Client: One arginine on the target, a MarR family transcriptional regulator from Actinomycetota, lies among aspartates, leucines and a tyrosine of my 74-residue minibinder. How do edits around this site fare?

Target: MPNRLEQKPTWLISQLYLRAHRLLADGFADAGSRGYHYRLLAALEEQGPTSQAELGRATGMDRSDVVAALNELADGGYVRRSPDAEDRRRNVITMTRRGIRRLADLEPVVAAAQVSLLAALSRTEQAQLLALMRKVVDAAPEA

Starting binder: MTLREELIALLEIAKEKTKSSVVLTYTRLLIMYFKTSDDNDEELMRGLIEAASLFNSGEINEDQAAAKFKEALS

Consultant: That is the target's Arg97. Every structure and binding change I describe is a computer prediction, with no lab measurement behind it.

Client: Take the binder's Tyr26 to Phe. The tyrosine, in helix 2, rests on the target's Ile100 and Ala104.

Consultant: That is a predicted loss. Phe keeps both contacts, so they don't explain it, though the hydroxyl may matter.

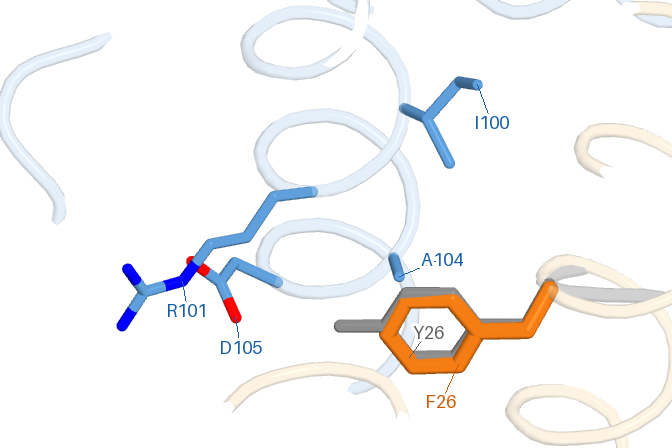
Tyr26 to Phe near Ile100 and Ala104, with the old side chain gray, the new one orange and target residues blue. These views use one predicted model apiece and draw its polar contacts as dashes; the text counts only contacts that most of the models share.

Client: What about Leu29 to Glu? This helix 2 leucine touches the target's Glu45, Met95, Ile100 and Leu103.

Consultant: The predicted loss is large, and no reliable complex emerges. A carboxylate is probably unwelcome in a greasy patch beside another glutamate.

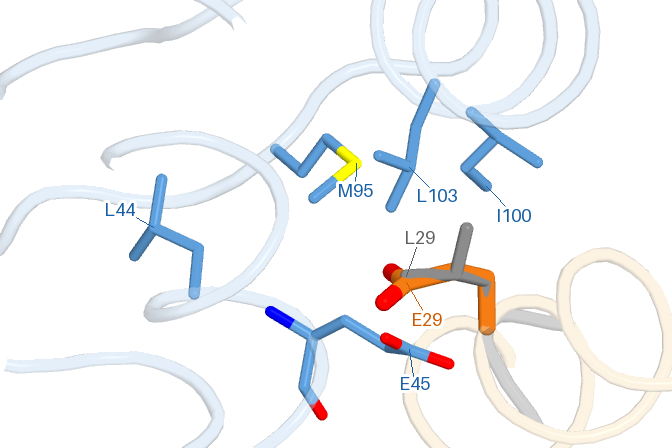
Leu29 to Glu among the target's Glu45, Met95, Ile100 and Leu103.

Client: Suppose we combine Leu30 to Ala, Leu73 to Pro and Ser74 to Gly. Leu30 meets the target's Ile100, Leu73 in helix 4 covers Arg97, Ile100 and Arg101, and Ser74 grazes Arg101.

Consultant: A large predicted loss, with the binder's placement uncertain. Proline may disrupt the helix end while alanine removes packing, but their effects can't be separated.

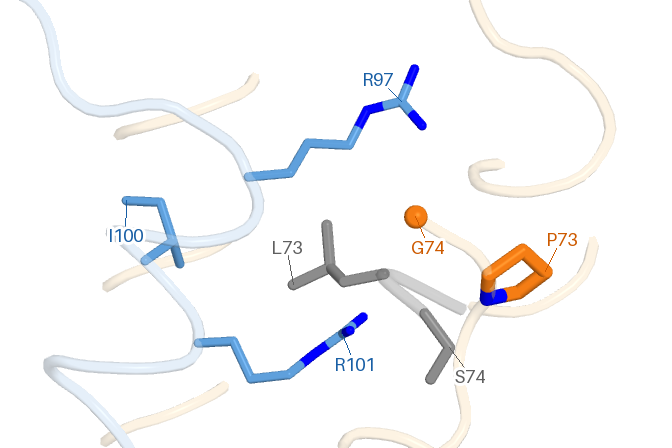
Leu73 to Pro and Ser74 to Gly beside the target's Arg97, Ile100 and Arg101.

Client: And Tyr26 to Trp, Tyr33 to His and Lys70 to Phe? Tyr26 touches the target's Ile100 and Ala104, Tyr33 lies on Arg97 and Ile100, and Lys70 pairs with Asp105 near Arg101.

Consultant: This mutant suffers a large predicted loss and has no trustworthy pose. Removing a salt bridge while reshaping both aromatics may be too disruptive.

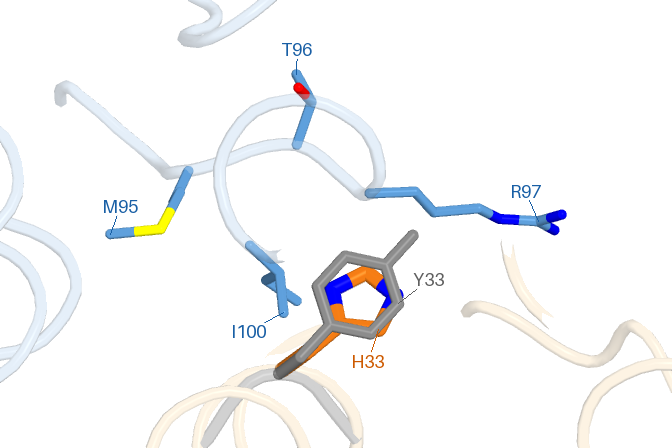
Tyr33 to His, overlaid on the parent sequence's pose, near the target's Arg97 and Ile100.

Client: How does the binder's Leu44 to Phe do? It sits in helix 3, against the target's Arg97.

Consultant: It brings a predicted gain and becomes the parent sequence. Phe still touches Arg97, and a flat ring plausibly suits arginine's flat, charged end. The binder's Arg28 adds a salt bridge to Glu107 and Asp41 nestles against Arg97, although some helix 2 contacts slip.

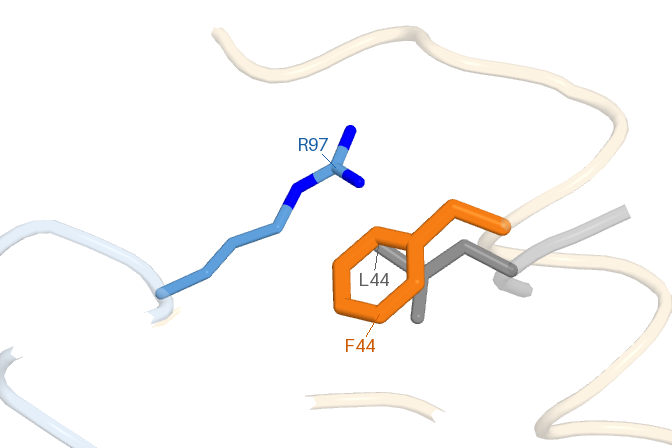
Leu44 to Phe on the binder, beside the target's Arg97.

Client: Then Arg28 to Lys? That helix 2 arginine bridges to the target's Glu45 and Glu107.

Consultant: The prediction is a loss. Lys holds Glu45 but lets go of Glu107, perhaps because its smaller charged group cannot span them in this arrangement.

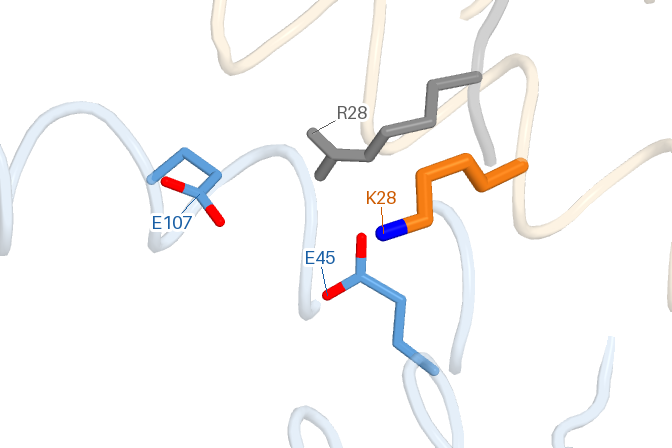
Arg28 to Lys near the target's Glu45 and Glu107.

Client: Consider Tyr26 to Leu, Phe44 to Trp and Leu73 to Phe. Tyr26 now touches the target's Arg101 and Ala104, Phe44 touches Arg97, and Leu73 meets Arg97, Ile100 and Arg101.

Consultant: Together they give a large predicted loss. The new rings keep their partners, but Leu26 misses Arg101 and the binder's Arg28 loses Glu107. Helix 2 may shift, though no single edit can be blamed.

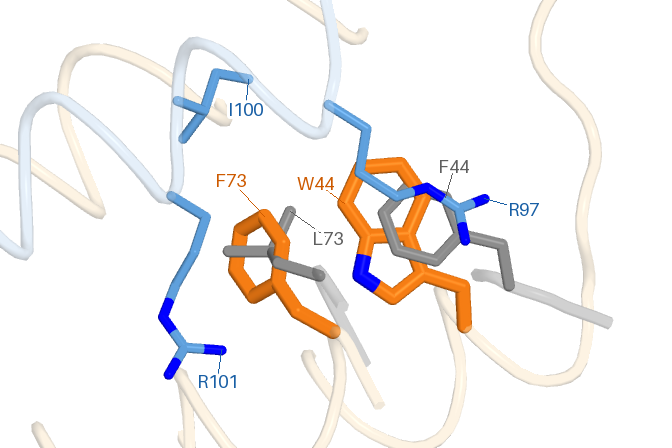
Leu73 to Phe and Phe44 to Trp by the target's Arg97, Ile100 and Arg101.

Client: What happens with Leu29 to Phe? The leucine currently contacts the target's Glu45, Ile100, Leu103 and Ala104.

Consultant: Predicted binding takes a large loss, leaving no dependable pose. The spot is probably too tight for a ring.

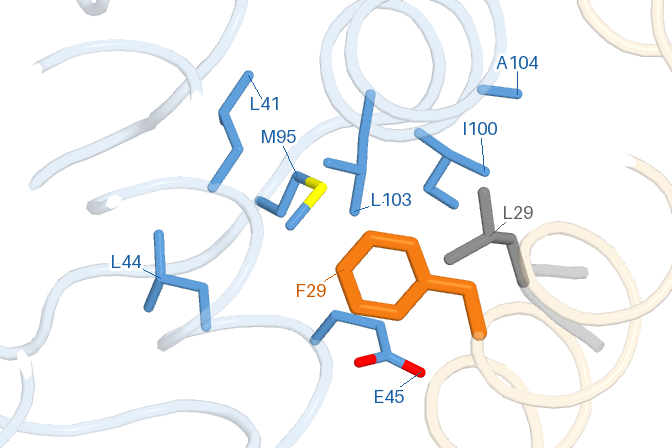
Leu29 to Phe amid the target's Glu45, Ile100, Leu103 and Ala104.

Client: And Phe44 to Asp, replacing the ring against the target's Arg97?

Consultant: A large loss is predicted, even though Asp forms a salt bridge with Arg97. The binder's Asp39 and Asp41 already pair with that arginine, so more charge probably cannot repay the missing ring.

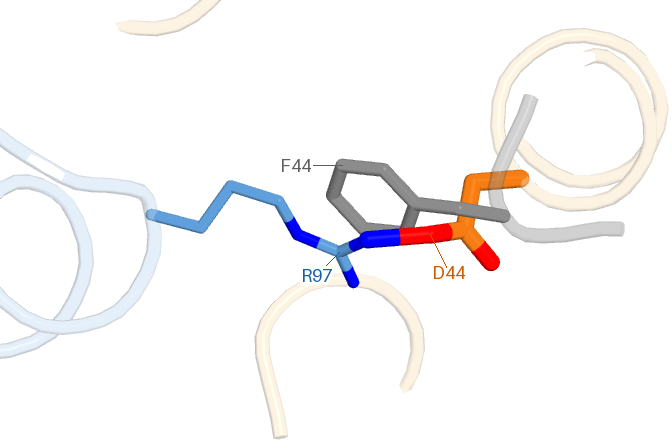
Phe44 to Asp next to the target's Arg97.

Client: Take Thr25 to Tyr, Asp41 to Glu and Phe44 to Asp. Thr25 in helix 2 touches the target's Ala104 and Glu107, while the loop residue Asp41 and Phe44 engage Arg97.

Consultant: The result is a large predicted loss without a credible complex. Asp44 is costly by itself, so this says little about the other edits.

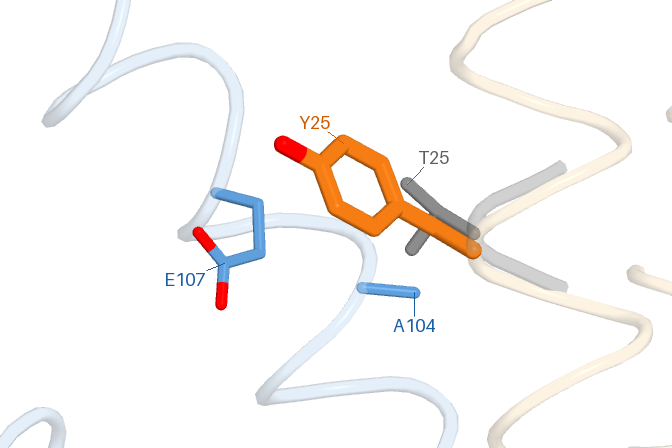
Thr25 to Tyr near the target's Ala104 and Glu107.

Client: How about Arg28 to Tyr, Leu29 to Phe and Phe44 to Tyr? The old residues contact, respectively, the target's Glu45 and Glu107, the patch around Ile100, and Arg97.

Consultant: That mutant shows a large predicted loss and no settled placement. Phe29 alone does as much, and Tyr28 also removes the charge facing the glutamates.

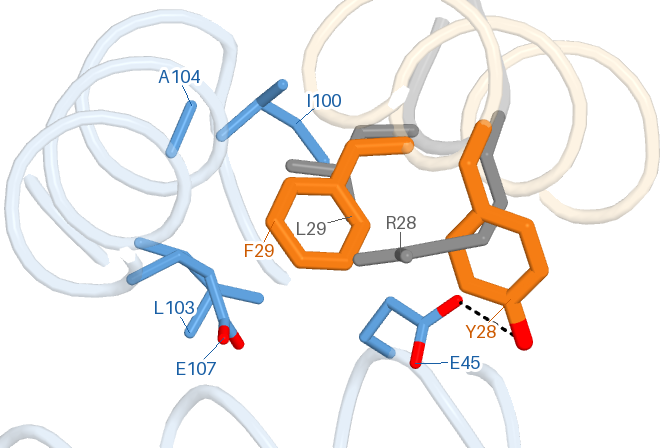
Leu29 to Phe and Arg28 to Tyr near the target's Glu45, Ile100 and Glu107.

Client: What of Tyr26 to Glu, where the ring lies on the target's Arg101 and Ala104?

Consultant: It comes out as a large predicted loss. Glu makes no lasting target contact despite the nearby arginine. Since Phe also falls short, ring and hydroxyl may both contribute.

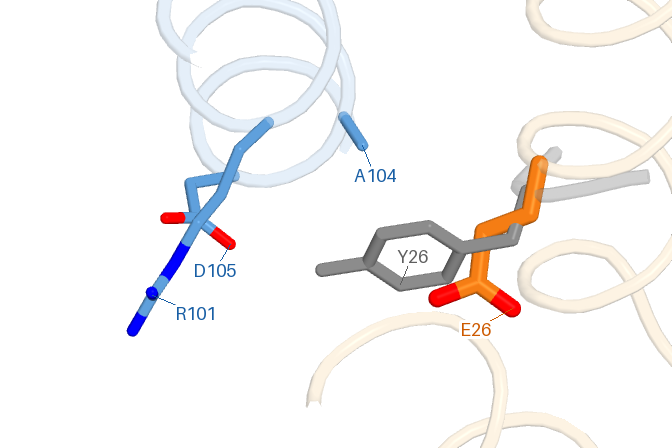
Tyr26 to Glu by the target's Arg101, Ala104 and Asp105.

Client: Now Arg28 to Lys, Tyr33 to His and Asp41 to Ser. Arg28 pairs with the target's Glu45 and Glu107, Tyr33 covers Thr96, Arg97 and Ile100, and Asp41 bridges to Arg97.

Consultant: Here the predicted loss is large. Lys keeps only Glu45, His keeps only Ile100, and Ser scarcely reaches Arg97. Loosening the hold on that arginine probably adds to the cost of Lys28.

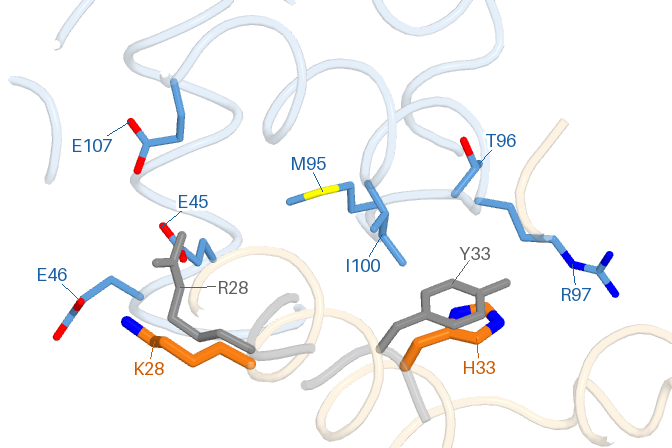
Tyr33 to His and Arg28 to Lys near the target's Glu45, Arg97, Ile100 and Glu107.

Client: And Phe44 to Tyr alone, at the contact with the target's Arg97?

Consultant: It yields a predicted loss. Tyr still touches Arg97, but the binder's Asp41 no longer packs there. The hydroxyl may crowd that cluster.

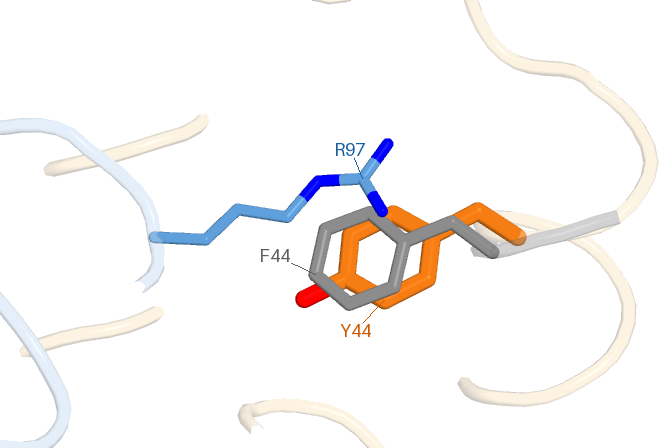
Phe44 to Tyr alongside the target's Arg97.

Client: Suppose Thr25 to Ser, Asp39 to Glu and Phe44 to Leu. Thr25 meets the target's Ala104 and Glu107, the loop's Asp39 pairs with Arg97, and Phe44 leans on it.

Consultant: Expect a large predicted loss. Glu and Leu retain Arg97, but Ser only brushes Glu45 and Leu103. Reverting to Leu probably explains part, and losing threonine's methyl may add to it.

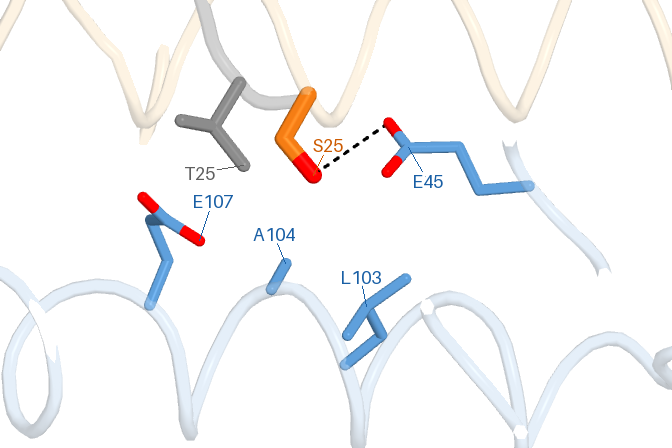
Thr25 to Ser near the target's Glu45, Leu103, Ala104 and Glu107.

Client: What about Thr25 to Ser, Arg28 to Tyr and Tyr33 to Met? Thr25 touches the target's Ala104 and Glu107, Arg28 pairs with Glu45 and Glu107, and Tyr33 spans Thr96, Arg97 and Ile100.

Consultant: A large predicted loss follows, with no convincing pose. Helix 2 gives up a methyl, a charge and a ring at once, and any of them could matter.

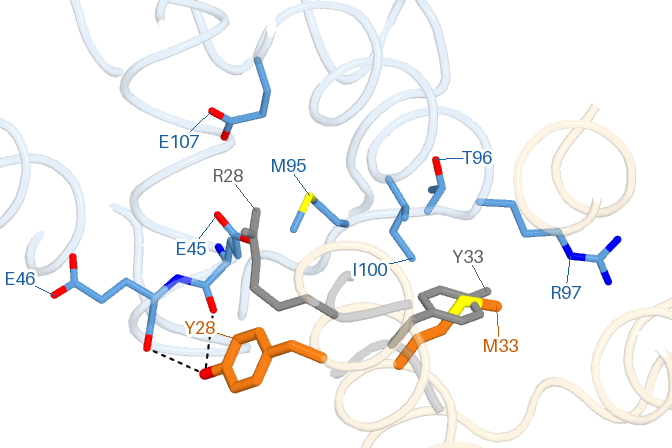
Tyr33 to Met and Arg28 to Tyr near the target's Glu45, Arg97, Ile100 and Glu107.

Client: Take Arg28 to Lys, Leu29 to Ala and Leu30 to Phe. Arg28 bridges to the target's Glu45 and Glu107, Leu29 contacts Glu45, Ile100, Leu103 and Ala104, and Leu30 now has no stable partner.

Consultant: This is a large predicted gain, and the mutant becomes the parent sequence. Lys pairs with Glu45 and Glu46, while Ala and Phe both touch Ile100. The binder's Ser21 now hydrogen-bonds to Glu107, and Val22 regains Pro108. Moving bulk from position 29 to 30 may let helix 2 settle differently. Lys28 alone is a predicted loss, so context matters, and the credit goes to the combination.

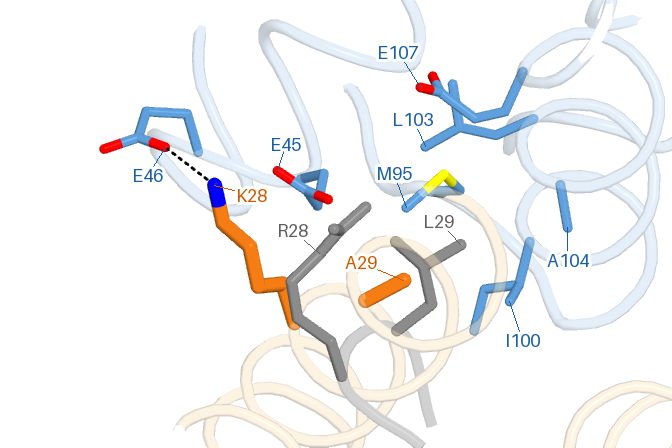
Leu29 to Ala and Arg28 to Lys near the target's Glu45, Glu46, Ile100 and Glu107.

Client: And Ser21 to Phe, Thr36 to Tyr and Asp39 to Trp? Ser21 hydrogen-bonds to the target's Glu107, Thr36 rests on Pro49, and Asp39 pairs with Arg97.

Consultant: They produce a large predicted loss. Phe just skims Glu107 and Gln114, Tyr stays on Pro49, and Trp touches Arg97 without a salt bridge. The lost polar pairings are a likely cause, although the binder's Thr25 picks up a hydrogen bond to Glu107.

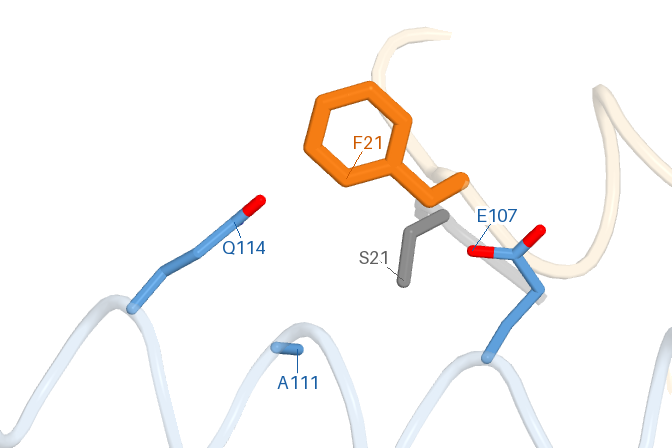
Ser21 to Phe near the target's Glu107, Ala111 and Gln114.

Client: Which design comes out best overall?

Consultant: The one carrying Arg28 to Lys, Leu29 to Ala, Leu30 to Phe and Leu44 to Phe. It shows a large predicted gain over the start, with a confidently modelled interface.

Final binder: MTLREELIALLEIAKEKTKSSVVLTYTKAFIMYFKTSDDNDEEFMRGLIEAASLFNSGEINEDQAAAKFKEALS

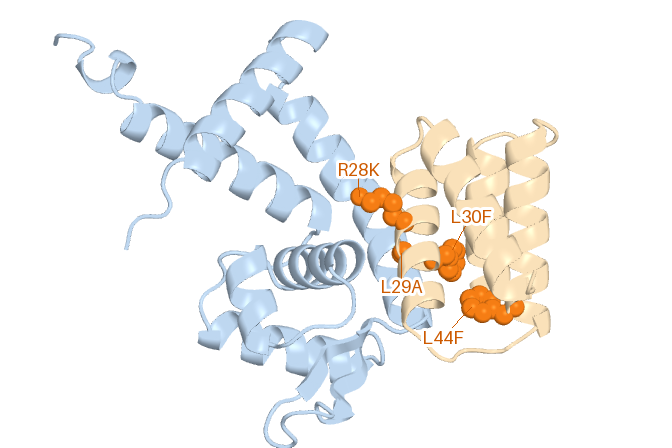
The whole final complex, with the target pale blue, the binder pale orange and side chains that differ from the start as orange spheres.

Client: So what does this target want from a binder?

Consultant: The predictions favor surrounding the target's Arg97 with the binder's Phe44, Tyr33 and Leu73, with Asp39 and Asp41 supplying negative charge. Against the target's Ile100 and Ala104 they favor Tyr26, with small Ala29 and aromatic Phe30 together on Ile100. Alongside that pair, Lys28 offers positive charge to Glu45 and Glu46, and Ser21 offers a hydroxyl to Glu107. Only the preferences at binder positions 26 and 44, the limits at 29 and the context dependence at 28 are backed by single edits.

The predictions argue against Glu or Phe at binder position 29, Phe or Glu at 26, and Asp or Tyr at 44. An extra salt bridge appears to be a poor trade for a well-placed ring.